Designing a minibinder against a LysR substrate-binding domain

The surface this binder covers is a mixed one. A helical stretch of the target offers mostly hydrophobic side chains, a neighboring strand and loop expose backbone for hydrogen bonding, and charged residues lie along the edges. The target is a LysR substrate-binding domain-containing protein from Alphaproteobacteria, and the sequence here may be just one domain of it.

Target sequence: MHAQDQTSVRIVTLHTLAISYLPRVARLFARQNPQASLSILPSIQGIEEYFDALLTGVADIMLTYETGATVLDGAALDQLAVKHLGDDRMLPVCSPSLRAALPDDWLSGDTPVPYLSYTSFSFSDRVVGEVATGLGAKLQKVFESPLSESLRRVALDGTGVAWLPERLASADLRSGALIALEGDSLAPAVSVSAYKLKSPRGDLVERAWEVFDTL

Starting binder: HDRRFLRRLLDALFDLYQYLWGRLLRAIDDGGDDALSSFLFDLAEAVHAAFYRVSRRYRGYDRDYDYD

Structure prediction before any mutation:
């Protein structure tokens, strides 16, 4: 069974984006298409493999933080339709207890700040890693994960500072369970886009694509 | 064959992964029972790790899999 009878729409994305964007999409899609589902593909590697999945037809829709044209050449980009889903920023956050242990200028202390890092092959590391590299010895890596949700939970325990998408951390920031650390230049902006092949892949994929307009 | 077993295992892990993500997305949409969402996320991640390990064995076992 390899030609897909179209009962599911296959999505490749980062777990952070799935958590942040797909709950509403899945609900609306299921209401409009009750005999269909969204499938989140278990990804193995980084952003290049996500685009490959889309271009080879393994995935129908891809969500990603924008990386610009540096990942794909112009001919590959010309094959793709794109929707902007929103803007976000990667905020440095920590627990109230850690915040209280840090100086007012949180990078001015004599002791390196405990830092919860993305792994080197994740998209978030491409954005956050540049900031972290610029801070150098002011940070001490004490934990590593490719998953923003895992970093969020470790930050909630007071273990270190993490850079999290503001959308992911928003409830924790409102409740005060996490506190954003100062430094506008330390909170890089990101944008989120959905991609599909311009050539239609069938009515179900096109209906799913339209649901993203309601975000 | 070990290859047939690995393929059936990949299919089962894929189905379980979809089930867990479906439940996770619904839990988040329903107002975010943080304990349930955290449990489902951890379980989905464990299934993902297993899928990755089995996938690597399957590819190393038979190159032709990538062409089917």
């Amino acid at each position: 069974m390899h030609a897909q009878d179209q009962t599911s729409v296959r999505i490749v994305t980062l777990h952070t984006l799935a958590i942040s964007y797909l709950p509403r999409v899945a609900r609306l899609f299921a209401r409009q298409n009750p005999q269909a589902s969204l499938s989140i593909l278990p990804s193995i590697q980084g952003i290049e493999e996500y685009f490959d999945a889309l271009l080879t037809g393994v995935a129908d829709i891809m969500l990603t933080y924008e990386t610009g044209a540096t990942v794909l050449d112009g001919a590959a980009l010309d094959q793709l339709a794109v929707k902007h889903l929103g803007d976000d920023r990667m905020l440095p956050v920590c627990s109230p207890s850690l915040r209280a242990a840090l100086p007012d200028d949180w990078l001015s202390g004599d002791t390196p700040v405990p830092y919860l890092s993305y792994t080197s092959f994740s998209f978030s590391d491409r954005v956050v890693g540049e900031v972290a590299t610029g801070l150098g010895a002011k940070l001490q890596k004490v934990f590593e994960s490719p998953l923003s949700e895992s970093l969020r939970r470790v930050a909630l325990d007071g273990t270190g500072v993490a850079w999290l998408p503001e959308r992911l951390a928003s409830a924790d920031l409102r409740s005060g369970a996490l506190i954003a650390l100062e430094g506008d230049s330390l909170a890089p902006a990101v944008s989120v886009s959905a991609y599909k092949l311009k050539s239609p892949r069938g009515d179900l994929v096109e209906r799913a694509w339209e649901v993203f307009d309601t975000l | 064959h070990d290859r047939r077993f690995l393929r059936r295992l990949l299919d089962a892990l894929f189905d379980l992964y979809q089930y867990l993500w479906g439940r996770l997305l619904r839990a988040i949409d329903d107002g975010g029972d943080d304990a349930l969402s955290s449990f489902l996320f951890d379980l989905a991640e464990a299934v993902h790790a297993a899928f990755y390990r089995v996938s690597r064995r399957y590819r190393g076992y038979d190159r032709d899999y990538d062409y089917d």

All structures and effects below come from a structure prediction model, so real binding may differ.

The binder has 68 residues and meets the target with two helices. In the first, W21, L25 and I28 cover the hydrophobic patch around target I19, L22 and P23, while F14 and Y17 lie by target P42. From the second, F41 reaches target I19 and D42 forms a salt bridge with target R153. Each new design is built from the best one so far, called the reference, and compared with it.

We begin with Q to N at position 18, in the first helix, and predicted affinity is about the same. Like glutamine, the shorter asparagine rests against target S39 and hydrogen bonds to the backbone of target I40. Either amide seems able to do the job, and the starting design remains the reference.

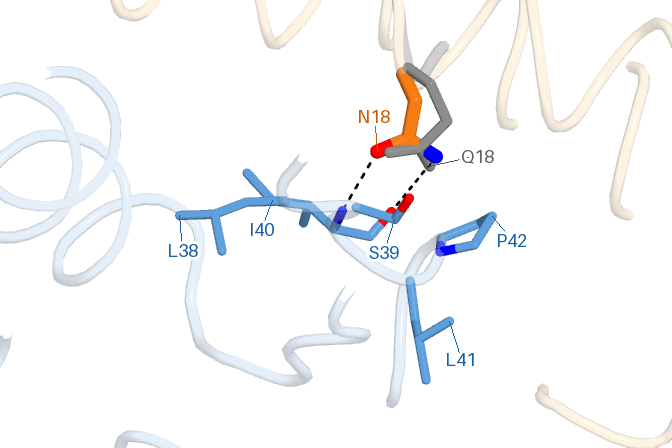
Q to N at binder position 18 beside target S39 and I40, with the old side chain in gray, the new one in orange and target residues in blue. Throughout, dashed lines are the polar contacts of just the one model drawn; the text follows the consensus of the predictions, so the two can differ.

The next design combines D to W at position 29, F to K at 41 and H to Q at 48. It is far less likely to bind, by the model, which cannot place it on the target with confidence. In the reference, D29 forms a salt bridge with target R27, F41 lies against target I19, L147 and E149, and H48 hydrogen bonds to the backbone of target S43. Losing the salt bridge or putting a charge on a partly hydrophobic surface could each be costly, but their effects cannot be separated.

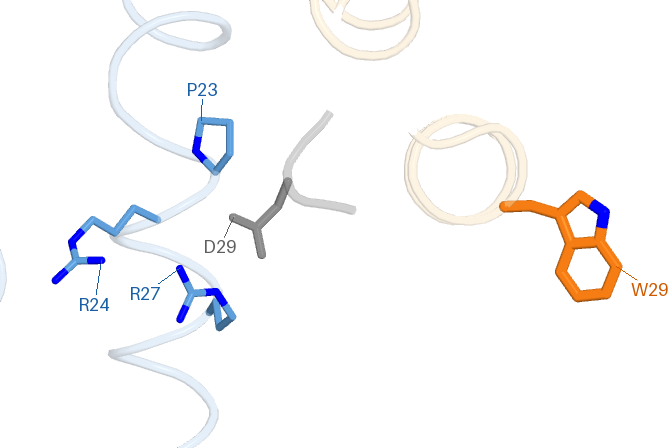
D to W at position 29 near target P23, R24 and R27, with the variant laid onto the reference pose.

Q to N at position 18 returns, together with H to D at 48 in the second helix and D to N at 68, the end of the tail. Predicted affinity is much higher. N18 keeps the glutamine's contacts. D48 gives up the histidine's contact with target P42 but hydrogen bonds to both the backbone and the side chain of target S43, a role that suits a carboxylate. N68 hydrogen bonds to target R10, where D68 had no steady partner, and binder Y17 and Y67 gain contacts with target L41. Since N18 alone changed little, the gain probably involves position 48, position 68 or both. All three substitutions carry forward in the new reference.

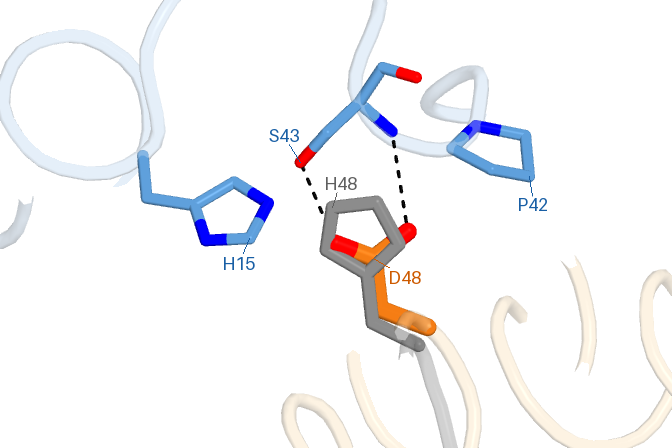
H to D at position 48, with target H15, P42 and S43.

Changing F to D at position 14, in the first helix, is predicted to impair binding severely. The phenylalanine covers target L41 and P42, and with aspartate the model finds no reliable arrangement for the complex. A small, charged side chain is probably a poor replacement for a ring lying on nonpolar residues.

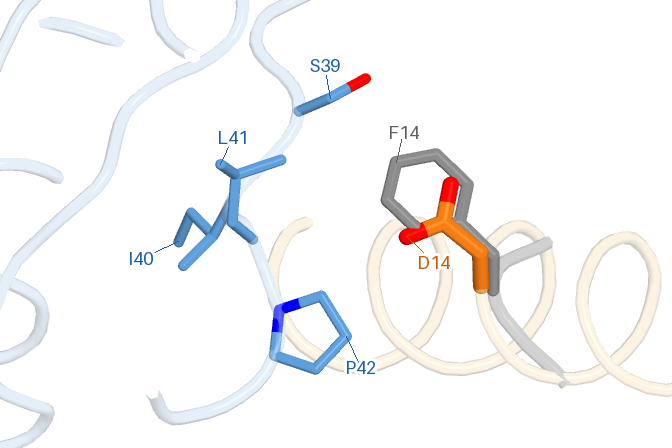
F to D at position 14 near target L41 and P42, with the variant superimposed on the reference pose.

With F to Y at position 51, in the second helix, predicted affinity hardly moves. Both rings sit against target P42, so the added hydroxyl appears tolerated. Binder Y67 loses its contacts with target L41, P42 and V58, suggesting that the tail's grip there is dispensable. The reference keeps F51.

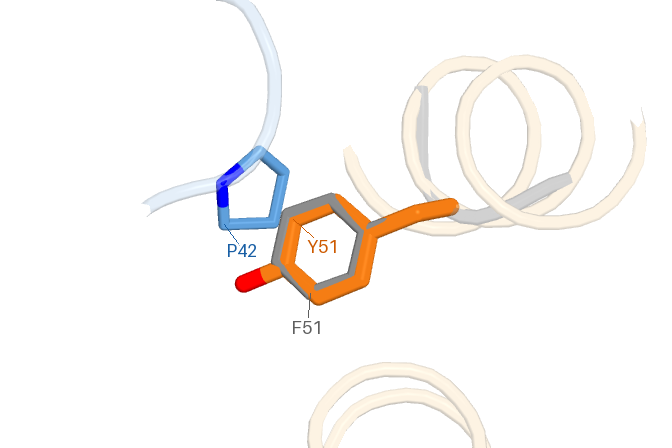
F to Y at position 51, next to target P42.

E to T at position 45, also in the second helix, leaves the design about as likely to bind, by the model. Glutamate hydrogen bonds to target H15 and touches target L147, whereas the shorter threonine only grazes them. Binder Y52 gains a contact with target Q45, and N68 loses its bond to target R10. Neither lost hydrogen bond looks essential, though E45 stays in the reference.

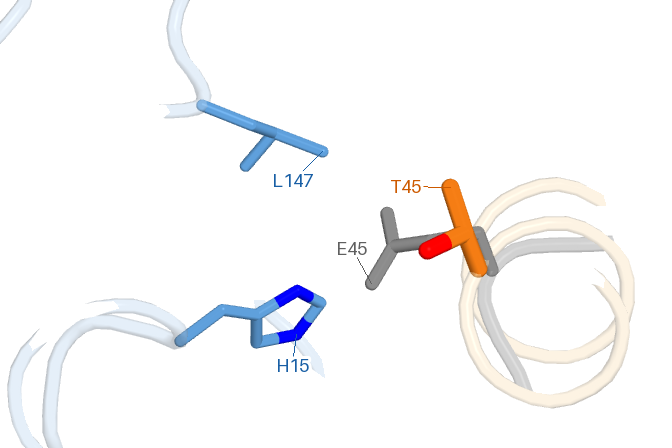
E to T at position 45, with target H15 and L147.

Another design carries N to F at position 18, D to L at 29 and E to K at 45, and its predicted affinity is far lower. No dependable bound structure emerges. The new side chains cannot reproduce the hydrogen bond from N18 to the target backbone or the salt bridge from D29 to target R27, and lysine reverses the charge beside target H15. Any of these could contribute.

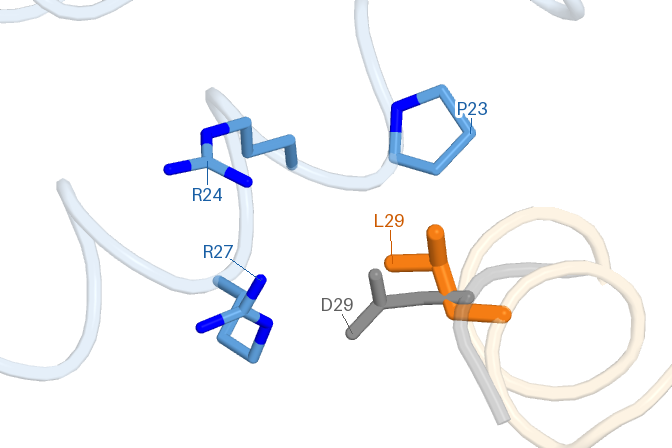
D to L at position 29 near target P23, R24 and R27, with the variant placed in the reference pose.

A to I at position 44, in the second helix, is predicted to improve binding. Alanine has no steady contact with the target, while isoleucine just brushes target H15, and binder D48 now rests against that histidine too. The larger side chain may fill spare room and settle its neighbors, although such light contact explains the gain only in part. I44 joins the reference.

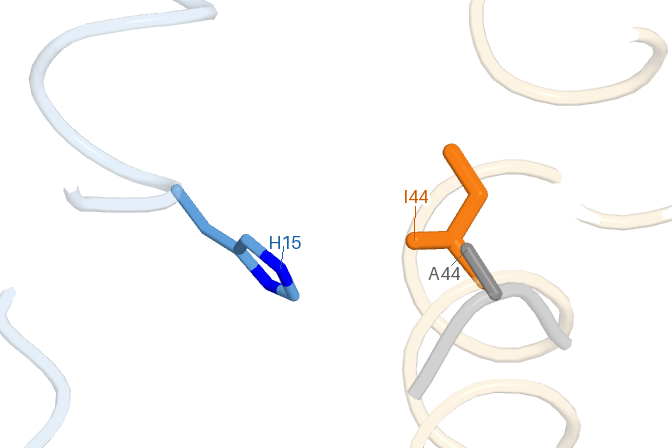
A to I at position 44, beside target H15.

Next come Y to V at position 17, E to K at 45 and D to L at 48. By the model, this design is much less likely to bind, and its position on the target is uncertain. In the reference, Y17 reaches from the first helix across target I40, L41 and P42, hydrogen bonding to target H15 and the backbone of target L41. E45 also bonds to target H15, and D48 to target S43. Valine and leucine side chains cannot hydrogen bond, so much of this network is presumably lost at once.

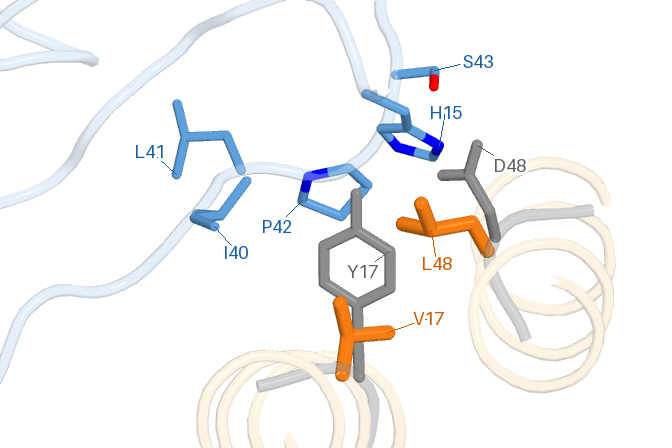
Y to V at position 17 and D to L at 48 around target H15, L41, P42 and S43, with the variant laid onto the reference pose.

Combining N to A at position 18, L to F at 24 and E to R at 45 gives much lower predicted affinity. A18 still touches target S39 but loses the bond to the backbone of target I40. F24, in the first helix, makes fuller contact with target I19 than leucine did. R45 trades the bond to target H15 for contact with target L147, and brings its positive charge close to target R153. Repulsion and lost hydrogen bonds, including that from binder Y17 to the target backbone, may outweigh the added packing.

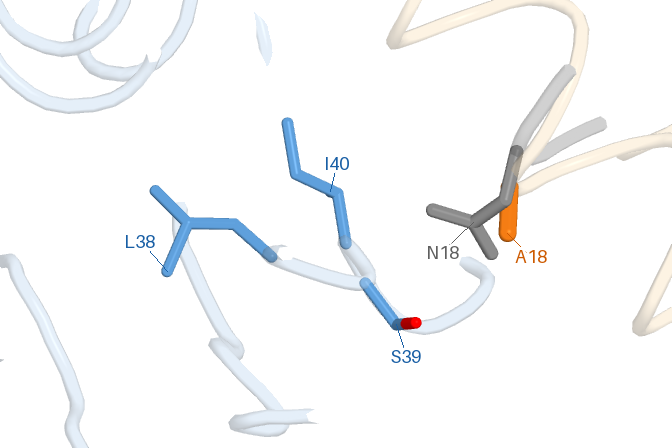
N to A at position 18, along target L38, S39 and I40.

D to R at position 34, F to Y at 41 and F to Y at 51, all in the second helix, together make little difference to predicted binding. D34 has no steady partner in this reference, while R34 forms a salt bridge with target D172 but also approaches the like-charged target R152. Y41 keeps the contacts with target H15 and I19 and loses the one with target E149, and Y51 stays on target P42. Binder S38 gains a hydrogen bond to target R153 as Y67 loses its contacts. Gains and losses may cancel, and the reference stands.

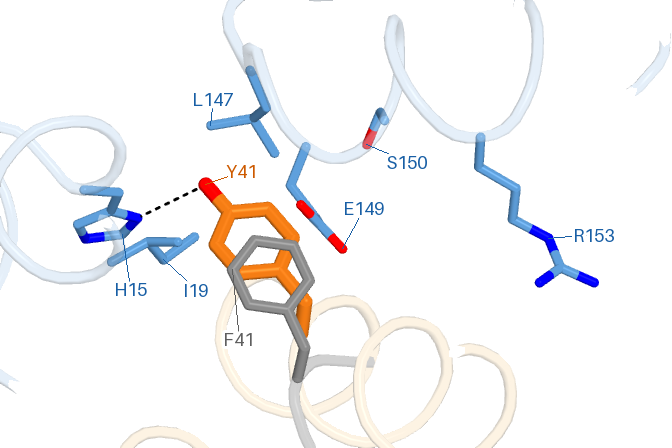
F to Y at position 41, among target H15, I19, L147 and E149.

A design with F to Y at position 14, D to I at 29 and D to R at 48 is predicted to bind far more weakly. Y14 retains the contacts with target L41 and P42 and adds target S39. I29 still touches target P23 and R27 but cannot form the salt bridge, and R48 touches target H15 but makes no hydrogen bonds to target S43. Binder Y17 also loses its bond to the target backbone. The missing polar interactions are the likelier cause, though no substitution is tested alone here.

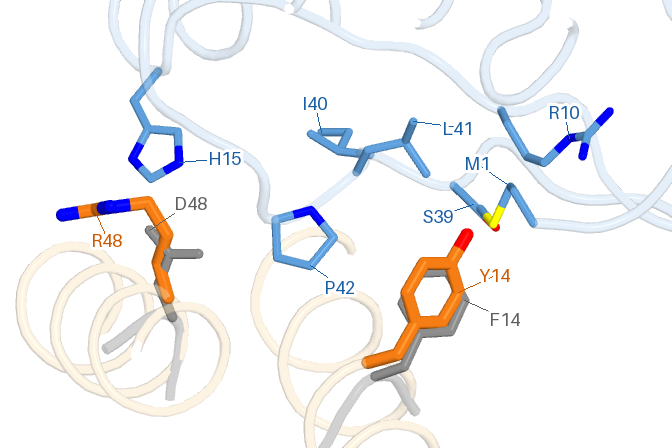
F to Y at position 14 and D to R at 48, with target H15, S39, L41 and P42.

On its own, D to N at position 48 lowers predicted affinity. Asparagine is nearly the same shape as aspartate, keeps the bond to the backbone of target S43 and adds a contact with target P42, but it loses the bond to the serine's side chain. The charged carboxylate, a stronger hydrogen bond acceptor, appears to suit this loop better.

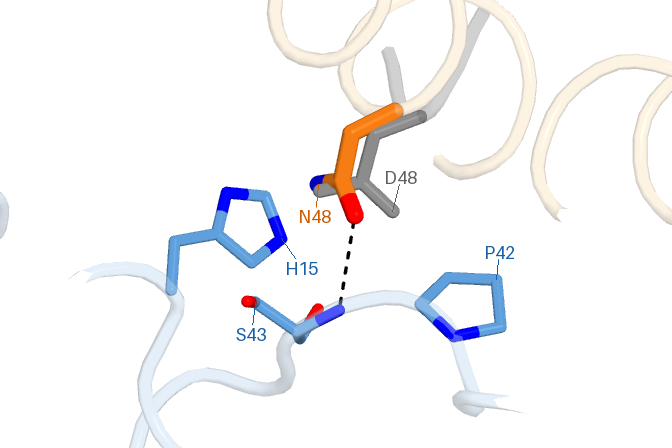
D to N at position 48, with target H15, P42 and S43.

When L to F at position 25, F to Y at 51 and Y to R at 67 are made together, predicted affinity is essentially unchanged. L25, in the first helix, touches target L22 and P23, and phenylalanine extends this to target A18, A26 and I40. Y51 remains on target P42. In the tail, R67 keeps none of the tyrosine's contacts, and N68 lets go of target R10. The hydrophobic patch seems to have room for a ring, but with no net gain the reference is kept.

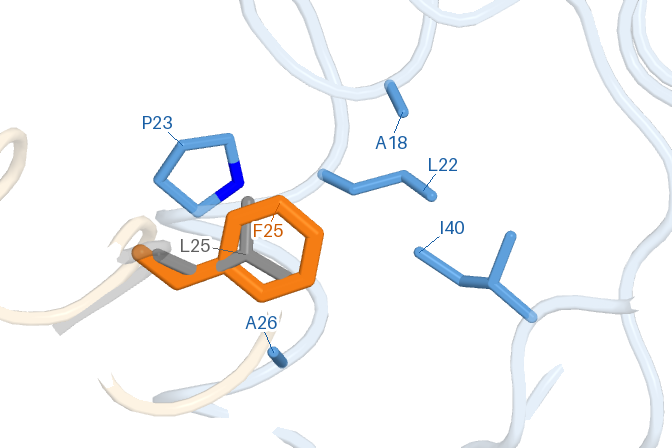
L to F at position 25, among target A18, L22, P23, A26 and I40.

F to H at position 14 makes the design less likely to bind, by the model. Histidine holds on to target P42 but not target L41. Binder Y67 slips off both, while N18 gains a hydrogen bond to target S39. Taken with the larger drop for aspartate, this suggests that the position needs a sizable nonpolar surface, which a smaller, polar ring only partly supplies.

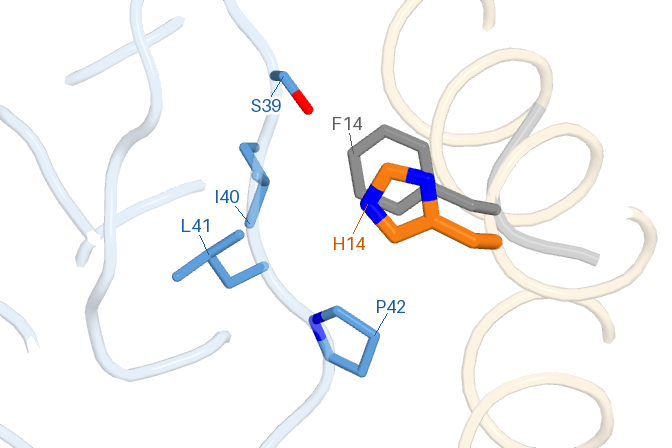
F to H at position 14, next to target L41 and P42.

Making N to S at position 18, E to S at 45 and D to N at 48 is predicted to impair binding greatly. Both serines seem too short: S18 no longer bonds to the backbone of target I40, and S45 only skims target H15 and L147. N48 again bonds to the backbone of target S43 but not its side chain. The drop exceeds that for N48 alone, so the serines probably add to the cost. As threonine was tolerated at 45, position 18 is a reasonable suspect.

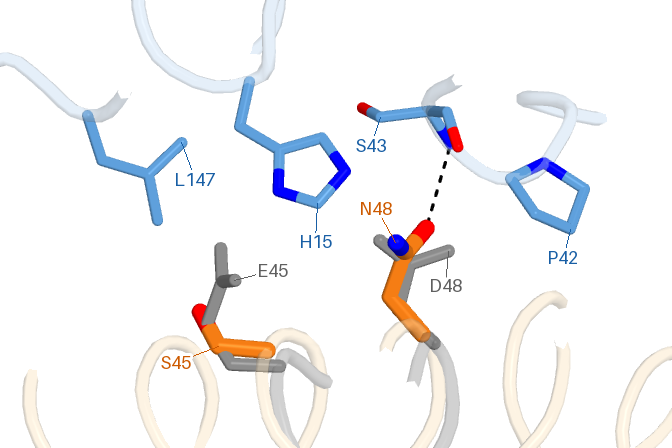
D to N at position 48 and E to S at 45, with target H15, P42, S43 and L147.

For S to D at position 38, in the second helix, the model expects about the same affinity. Serine makes only glancing contact with target R153, whereas aspartate forms a salt bridge with it, and binder F41 gains a contact with target L147. The new negative charge also lies close to target E149, which may offset the attraction. S38 is retained.

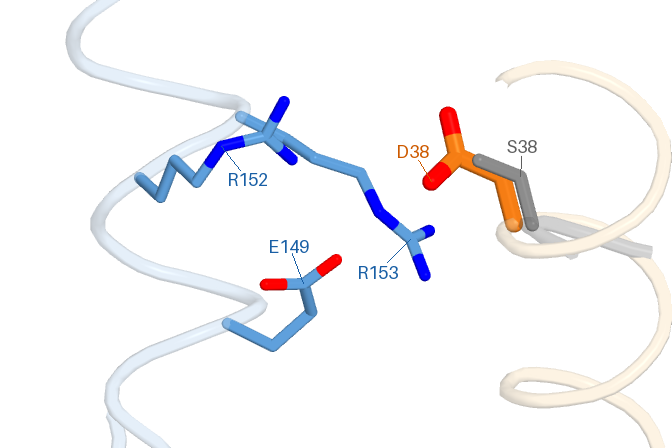
S to D at position 38, near target E149, R152 and R153.

The best design overall is therefore the one with Q to N at position 18, A to I at 44, H to D at 48 and D to N at 68. Its predicted affinity is far higher than that of the starting binder, and the model is confident in its interface.

Final binder: HDRRFLRRLLDALFDLYNYLWGRLLRAIDDGGDDALSSFLFDLIEAVDAAFYRVSRRYRGYDRDYDYN

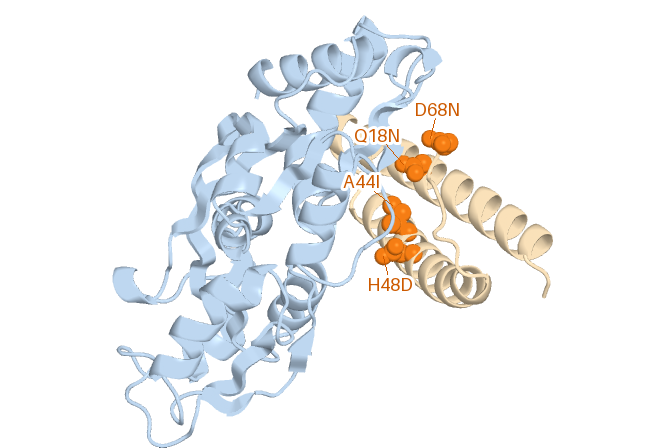
The final complex, with the target in pale blue, the binder in pale orange and side chains that differ from the start as orange spheres.

For this target, the predictions favor hydrophobic cover held in place by well-positioned hydrogen bonds. Single substitutions give the firmest guidance: a nonpolar ring at binder position 14 over target L41 and P42, aspartate at 48 to engage target S43, and isoleucine rather than alanine at 44 beside target H15. An amide at 18, either asparagine or glutamine, reaches the backbone of target I40. Binder Y17, W21, L25, I28 and F41 supply much of the remaining packing, and D29 and D42 pair with target R27 and R153, though none of these is tested alone. Position 51 accepts either phenylalanine or tyrosine, and the tail's contacts appear optional.

The predictions argue against aspartate or histidine at 14 and against neutralizing D48. On the weaker evidence of combined substitutions, they also disfavor a positive charge at 45, and losing the amide at 18 or the acid at 29. Added salt bridges bring no predicted gain here when the new charge also sits beside a like charge on the target.